# Nanobody mutations against a BrnT family toxin

The target is a BrnT family toxin from Paenibacillus: MFDDEEDLFIWDDHNIDHIARHGVLPDEAEEAFWDEDRLPFHAHSGHRGIIGATDEGRRLVVIFVKKEGNRIRVITARNAEADEKKLYNKRRSSR

The starting nanobody, numbered sequentially like the target, is: EVQLVESGGGLVQPGGSLRLSCAASGFTVGDTLGIGWVRRAPGKGEELVARIVVDIDLTYYADSVKGRFTISADISKNTAYLQMNSLRVEDTAVYYCARGTGPINRGGGYDIWGQGTLVTVSS

Co-folded model of the target and the binder:
């Protein structure tokens, strides 16, 4: 059993408020991030992203950057669009 | 069947180096929530030493090993590696590789474990 260390994710008022505009909570972004069936991709911004499902089945796009100290900062998180959901479903089926 | 097999342990002097290998079968290392190296020293609990999440190119290291150990993966060989440099007596432990099933920062679960490989750092 490992001790809880400082969180992997960096959350501050800025990025919490940003994803809240998309109706996304930090816990939901983290759940989608750790979805075993997530689909990784490179965002147009040059950042890394995933399409993943929350524990309740909500499909999200989570964009993030790696930060010092084994941490990541979520840049944005939003509902996946119809074609993004299709990509997610296709990867899940072909696994 | 799903397996992880460690190799590369042994006896080494302080300041020395070892490279551990973790060969996976029955699943692809790139399709997991990560492969971790966990060590258990006599009389101590388990410590996550390092974890690599290949599909998003994310690595994690315990503070005790940062700057000395490097985790990597070779997808073509379906194998993860732990390069251990500047070894100390305190690094003496049985090292297990394990497949992660949960978040790193919540003491995440591991569902498949190797048999372990002993690393002894002694003069």
């Amino acid at each position: 059993m490992f001790d809880d260390e400082e969180d992997l994710f960096i959350w501050d008022d800025h990025n919490i408020d940003h994803i809240a505009r998309h109706g996304v909570l930090p816990d939901e972004a983290e759940e989608a991030f750790w979805d075993e069936d997530r689909l990784p991709f490179h965002a147009h911004s040059g950042h890394r992203g995933i399409i993943g499902a929350t524990d309740e089945g909500r499909r999200l796009v989570v964009i993030f950057v790696k930060k010092e100290g084994n941490r990541i900062r979520v840049i944005t998180a939003r509902n996946a669009e119809a074609d993004e959901k299709k990509l997610y479903n296709k990867r899940r089926s072909s696994r | 069947e799903v397996q992880l097999v460690e190799s590369g342990g042994g006896l080494v002097q302080p300041g020395g180096s070892l490279r551990l290998s973790c060969a996976a079968s029955g699943f692809t290392v790139g399709d997991t929530l990560g492969i971790g190296w966990v060590r258990r020293a006599p009389g101590k609990g388990e410590e996550l030493v390092a974890r690599i999440v290949v599909d998003i190119d994310l690595t994690y290291y315990a503070d005790s090993v940062k700057g000395r150990f490097t985790i990597s993966a070779d997808i073509s060989k379906n194998t993860a590696y732990l390069q251990m440099n500047s070894l100390r007596v305190e690094d003496t432990a049985v090292y297990y590789c394990a497949r992660g099933t949960g978040p790193i920062n919540r003491g995440g679960g591991y569902d498949i474990w190797g048999q372990g490989t002993l690393v002894t750092v002694s003069s």

Every structure described here, and every rise, fall or lack of change in binding, is computed rather than measured.

## The CDR2 and CDR3 loops

Relative to the starting design, is p.Asp57Leu a tighter or a looser binder?

Looser, by prediction. Asp57 in the binder's CDR2 only grazes target Arg48 and Lys66, and the leucine variant cannot be placed reliably on the target. A negative charge may suit these basic neighbours even without close contact.

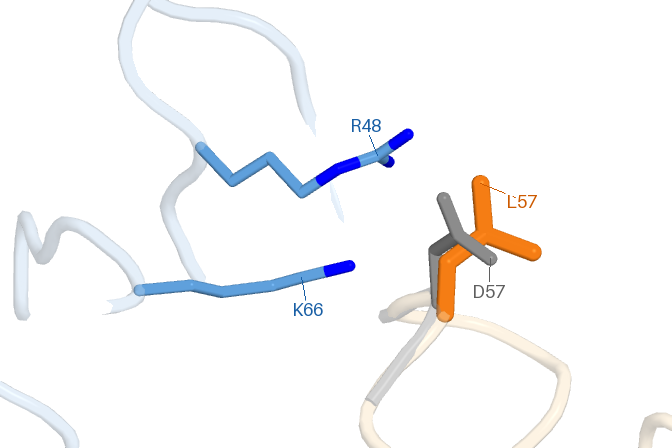
Close-up of p.Asp57Leu, with the old side chain gray, the new one orange, and target Arg48 and Lys66 blue. Dashes in these pictures mark polar contacts in a single prediction; only those that persist from model to model count as bonds in the text.

What happens to binding with p.Pro103Leu?

Predicted binding falls steeply. Pro103 in CDR3 rests against target Trp34, whereas leucine leaves the complex uncertain. Proline's ring may both fit the aromatic surface and hold the loop in shape.

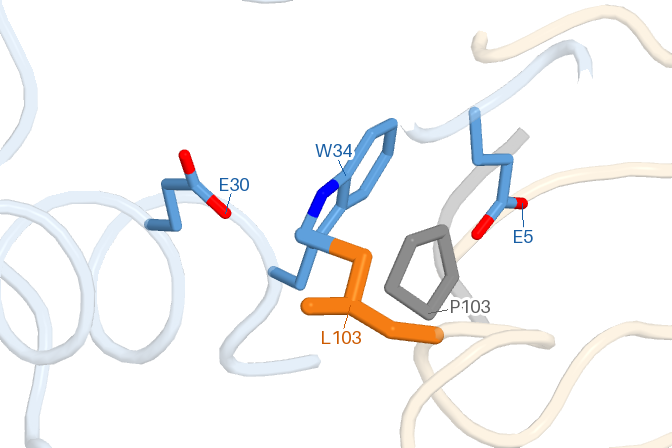
The p.Pro103Leu site with target Glu5, Glu30 and Trp34.

Is p.Gly102Phe favourable or unfavourable for binding?

Strongly unfavourable, as modelled. Gly102 in CDR3 just brushes target Trp34, and no dependable arrangement emerges with phenylalanine. The loop may lack room for a ring or need glycine's backbone freedom.

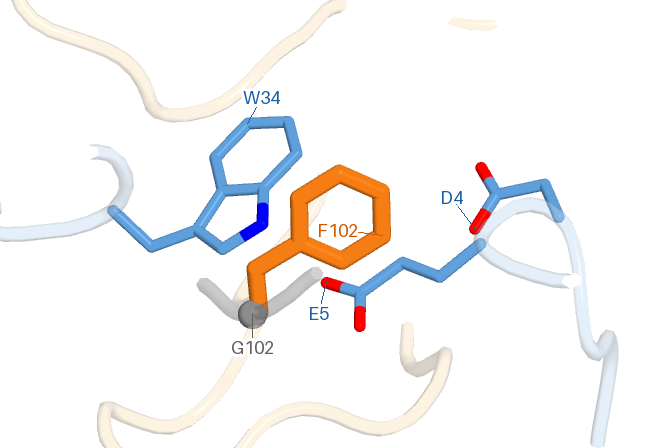
The p.Gly102Phe site with target Asp4, Glu5 and Trp34.

Would p.Asn105Lys be a gain or a loss?

A predicted gain, and the mutation is carried forward. In CDR3, Asn105 lies against target Leu8, while lysine meets target Phe2 and Glu5. Its positive charge plausibly suits this acidic stretch. Elsewhere, binder Asp57 gains a salt bridge to target Arg48, and binder Val53 leaves target Trp34.

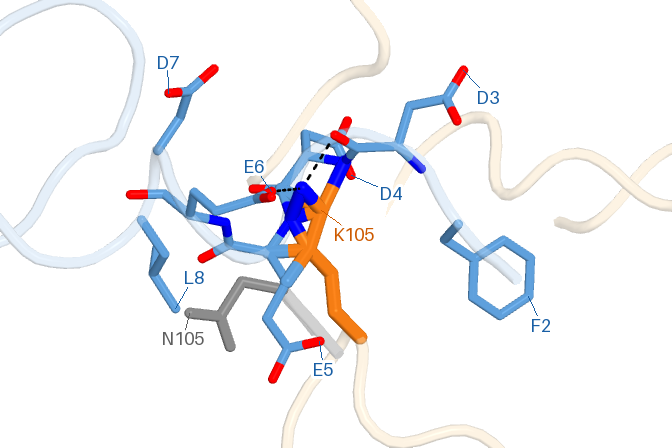
The p.Asn105Lys site with target residues Phe2 through Leu8.

Would p.Ile104Thr be preferred over the best design so far?

Yes, it is expected to bind better, and Thr104 is kept alongside Lys105. Isoleucine leans on target Trp34; threonine instead contacts target Met1 and hydrogen-bonds to the backbone of target Phe2. That bond, impossible for isoleucine's side chain, may explain the benefit. Binder Asp31 also gains a salt bridge to target Arg95, while binder Asp57 loses its bridge.

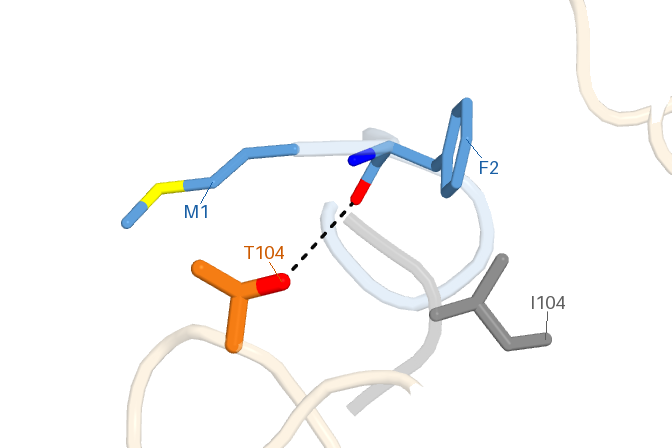
The p.Ile104Thr site with target Met1 and Phe2, the old binder overlaid on the new pose.

Does p.Gly107Leu bind more tightly or more loosely than this double mutant?

Far more loosely, in the prediction. Gly107 in CDR3 has no lasting target contact, and the leucine variant has no convincing placement. Contacts offer no explanation, though the loop may need glycine to turn.

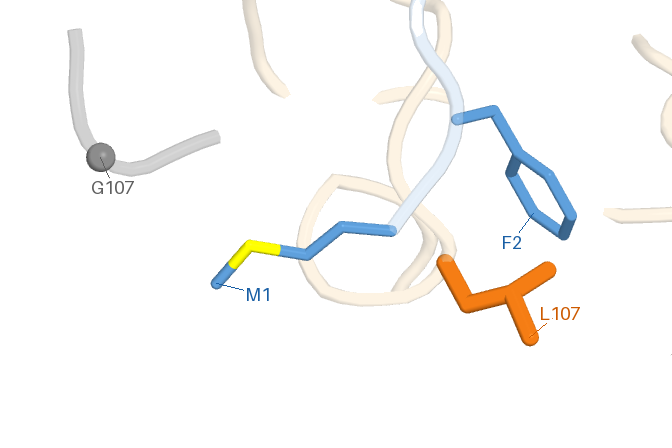
The p.Gly107Leu variant overlaid on the earlier pose, with target Met1 and Phe2.

How does binding respond to p.Arg106Thr?

It is computed to drop sharply. Arg106 in CDR3 lies along target Glu31 and Trp34 and forms a salt bridge with target Asp55. Threonine yields no reliable complex, probably because it lacks both reach and charge.

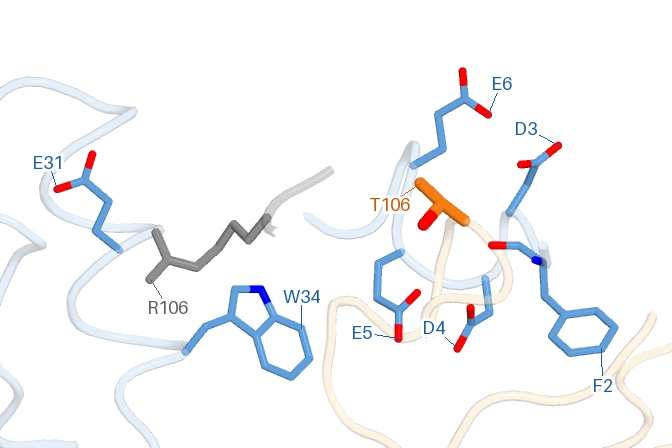
The p.Arg106Thr variant overlaid on the earlier pose, with target residues including Glu31 and Trp34.

Does p.Lys105Glu favour or disfavour binding?

It heavily disfavours predicted binding. In the best design so far, binder Lys105 forms a salt bridge with target Glu30; glutamate finds no steady partner. Repulsion from the acidic surface is a likely cause, and binder Glu46 and Trp113 also lose contact with target Phe2.

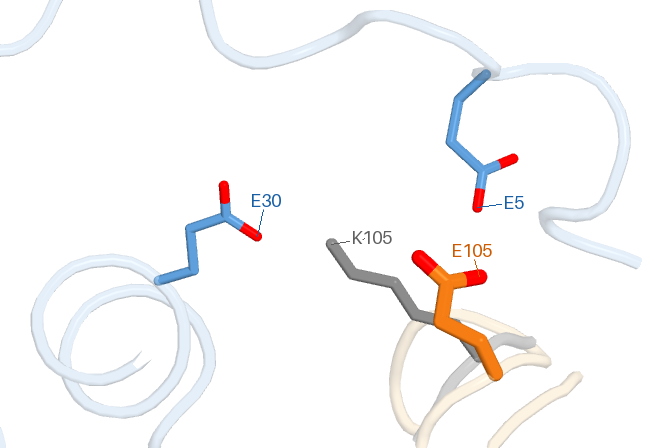
The p.Lys105Glu site with target Glu5 and Glu30.

## Around the target's basic residues

Would p.Asp57Asn bring a gain or a loss?

A large computed loss. Both side chains allow the binder's backbone hydrogen bond to target Lys66, although binder Asp31 loses its salt bridge to target Arg95. Asparagine and leucine both remove a negative charge, suggesting that it matters here. The local contacts do not explain the size of this loss.

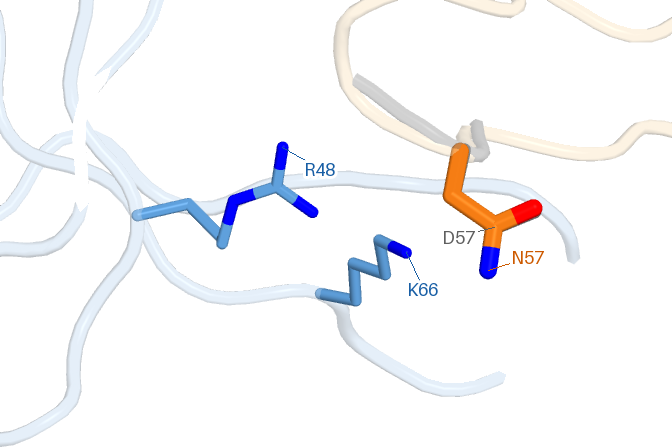
The p.Asp57Asn site with target Arg48 and Lys66.

Is p.Asp55Gly preferable to the best design so far?

No, it is predicted to bind far worse. The binder's Asp55, in CDR2, forms a salt bridge with target Arg38 and sits against target Pro40. Glycine has no side chain for either job and may loosen the loop; the variant's placement is uncertain.

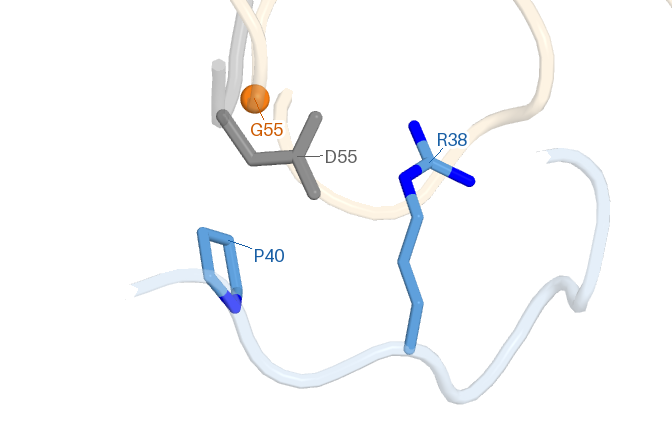
The p.Asp55Gly site with target Arg38 and Pro40.

Is p.Leu33Arg a tighter or a looser binder?

Looser, as modelled. Leu33 in CDR1 nestles against target Trp34 and Glu36, whereas arginine merely skims Glu36. Neighbouring binder Thr32 gains hydrogen bonds to target Glu36 and Arg38, but these apparently cannot make up for losses that include the hydrophobic packing.

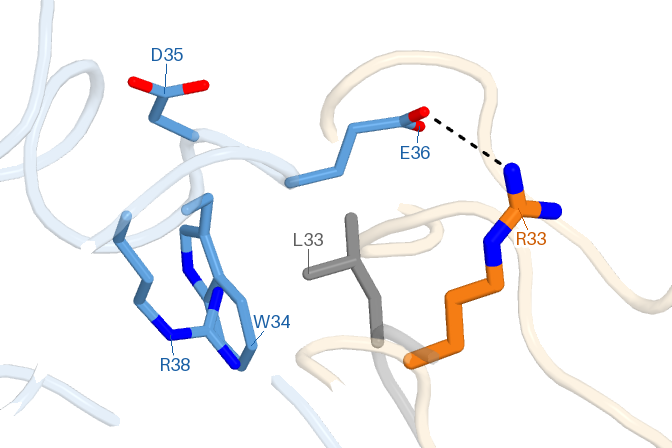
The p.Leu33Arg site with target Trp34, Asp35, Glu36 and Arg38.

## The target's aromatic pair and N-terminus

What happens when p.Pro103Leu is tried with Thr104 and Lys105 in place?

Predicted binding again plunges. Proline here contacts target Glu5 and Trp34, and leucine gives no trustworthy complex. The same result in two backgrounds suggests a need for proline's shape that hydrophobicity alone cannot meet.

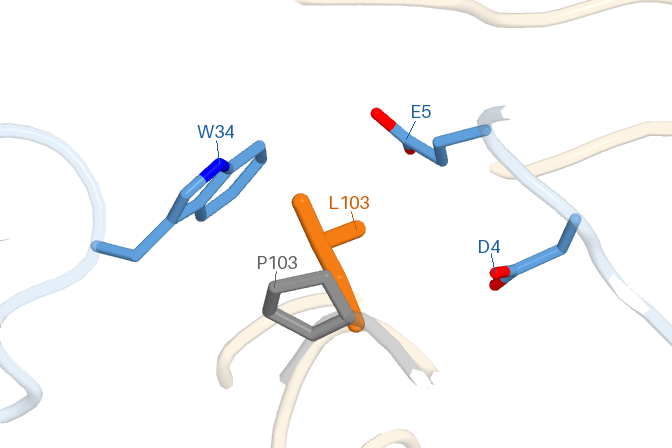
The p.Pro103Leu site with target Asp4, Glu5 and Trp34.

Is p.Leu58Gln favourable or unfavourable?

Very unfavourable, by prediction. Leu58 in CDR2 presses against target Phe33. Glutamine instead touches target Ile72 and hydrogen-bonds to the backbone of target Asn70, while binder Ile56 and Tyr61 lose backbone hydrogen bonds to target Lys66 and Asn70, respectively. The new polar contact seems to come at the expense of the surrounding fit.

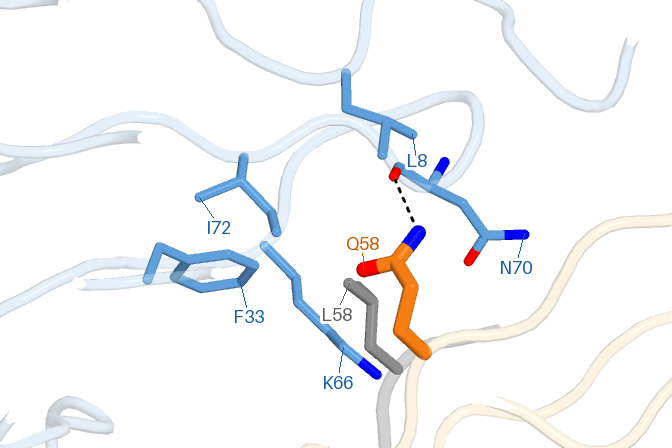
The p.Leu58Gln site with target residues including Phe33, Asn70 and Ile72.

Would p.Lys105Leu be a gain or a loss for binding?

A large modelled loss. Leucine cannot reproduce lysine's salt bridge to target Glu30, and the variant has no clear placement. With asparagine, glutamate and leucine all trailing lysine, positive charge looks like the useful feature.

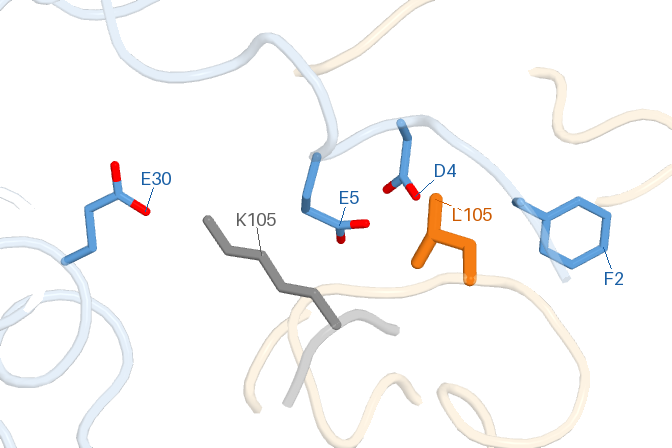
The p.Lys105Leu variant overlaid on the earlier pose, with target Phe2, Asp4, Glu5 and Glu30.

Would p.Thr104Phe be chosen over the best design so far?

No, its expected binding is much weaker. Threonine's contacts with target Met1 and the Phe2 backbone give way to packing against target Glu5 and Trp34. Binder Leu48 and Arg51 also lose their hold on target Asp4. Like isoleucine, phenylalanine meets Trp34 yet trails threonine, suggesting that a small polar residue fits better.

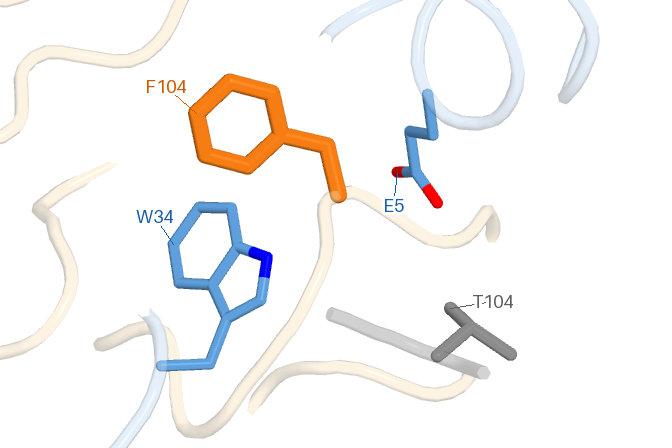
The p.Thr104Phe site with target Glu5 and Trp34, the old binder overlaid on the new pose.

Does p.Val53Ser tighten or loosen binding?

It tightens predicted binding and joins Thr104 and Lys105 in the best design so far. Val53 in CDR2 contacts target Trp34, while serine only grazes target Arg38. The benefit may be indirect: binder Leu33 and Ile56 now reach target Arg38, and binder Leu58 meets target Lys66. Salt bridges to target Asp4 and Arg95 disappear, however, so the contacts leave the cause unsettled.

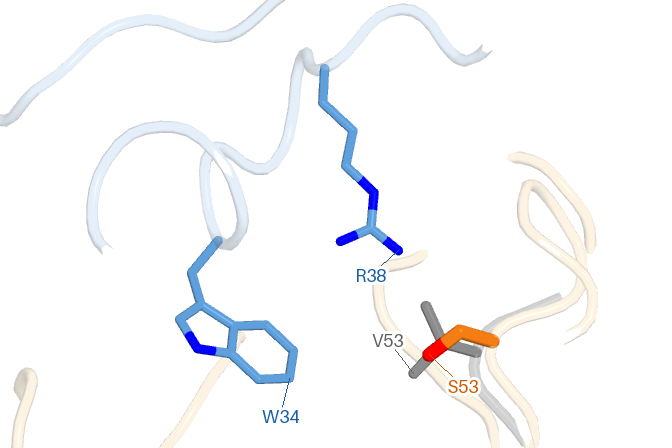
The p.Val53Ser site with target Trp34 and Arg38.

What does p.Gly109Ser do to binding in this triple mutant?

Binding is expected to go down. Gly109 in CDR3 lightly touches target Phe2, and serine makes no persistent contact. Binder Arg106 loses its contact with target Glu31 and its salt bridge to target Asp55, so the added side chain may shift the loop.

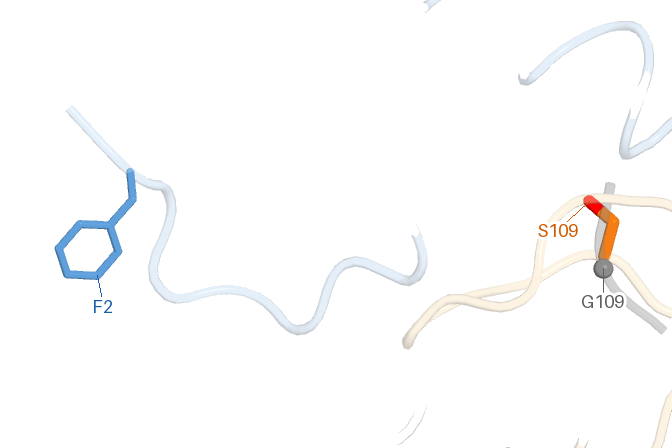
The p.Gly109Ser site with target Phe2.

Is p.Ser53Met favourable or unfavourable for binding?

Neither; it is predicted to be about neutral, and Ser53 stays. Methionine replaces serine's faint contact with target Arg38 by packing against target Phe33 and Trp34, while binder Ile56 loses contact with Arg38. These changes may cancel. Since serine and methionine do about equally well, size alone cannot explain valine's poorer showing.

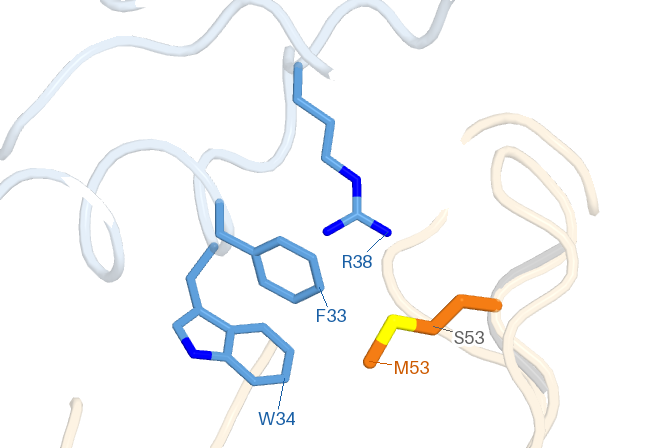
The p.Ser53Met site with target Phe33, Trp34 and Arg38.

Would p.Thr104Asn count as a gain or a loss?

Neither one: computed binding is about the same, and Thr104 stays. Threonine now only skims target Met1 and Phe2, while asparagine makes a backbone hydrogen bond to target Asp3. Both are small and polar, which seems to suit this position.

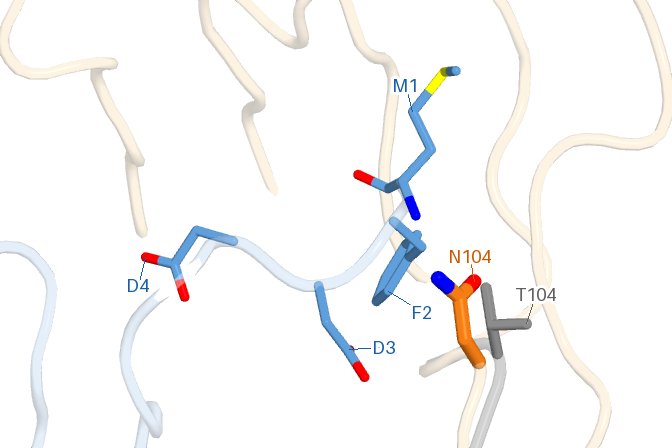
The p.Thr104Asn site with target Met1, Phe2, Asp3 and Asp4.

## The whole interface

The best design overall carries p.Val53Ser/p.Ile104Thr/p.Asn105Lys. Its interface is confidently modelled, and it is predicted to bind far better than the starting design.

Its sequence is: EVQLVESGGGLVQPGGSLRLSCAASGFTVGDTLGIGWVRRAPGKGEELVARISVDIDLTYYADSVKGRFTISADISKNTAYLQMNSLRVEDTAVYYCARGTGPTKRGGGYDIWGQGTLVTVSS

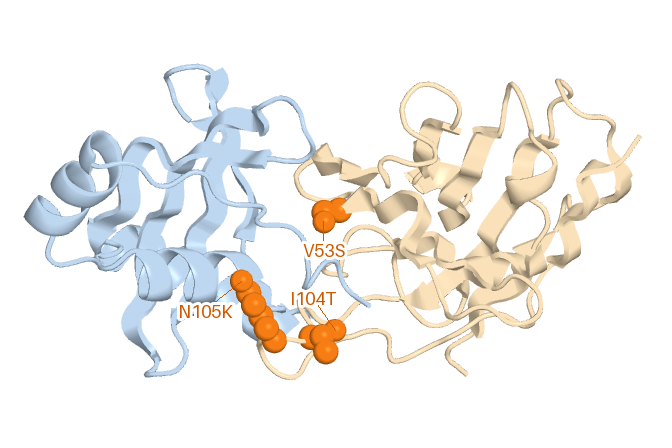
The final complex, with the target pale blue, the binder pale orange and the mutated side chains as orange spheres.

The predictions favour a binder that matches two oppositely charged regions. In CDR2, Asp55 and Asp57 pair with target Arg38 and Lys66. In CDR3, Arg106 pairs with target Asp55, and lysine is preferred at 105, although its bridge to target Glu30 is not evident in the final model. Binder Asp31, never varied, pairs with target Arg91.

They also favour nonpolar packing: binder Leu33 and Pro103 against target Trp34, binder Leu58 against target Lys66 and Ile72, and the untested binder Ile56 against target Phe33 and Phe64. Binder position 104 does best with threonine or asparagine, and 53 with serine or methionine.

The changes to avoid in the binder are removing or reversing the matched charges, making Leu33 or Leu58 polar, swapping Pro103 for leucine, placing a bulky hydrophobic residue at 104, and adding side chains at Gly102, Gly107 or Gly109.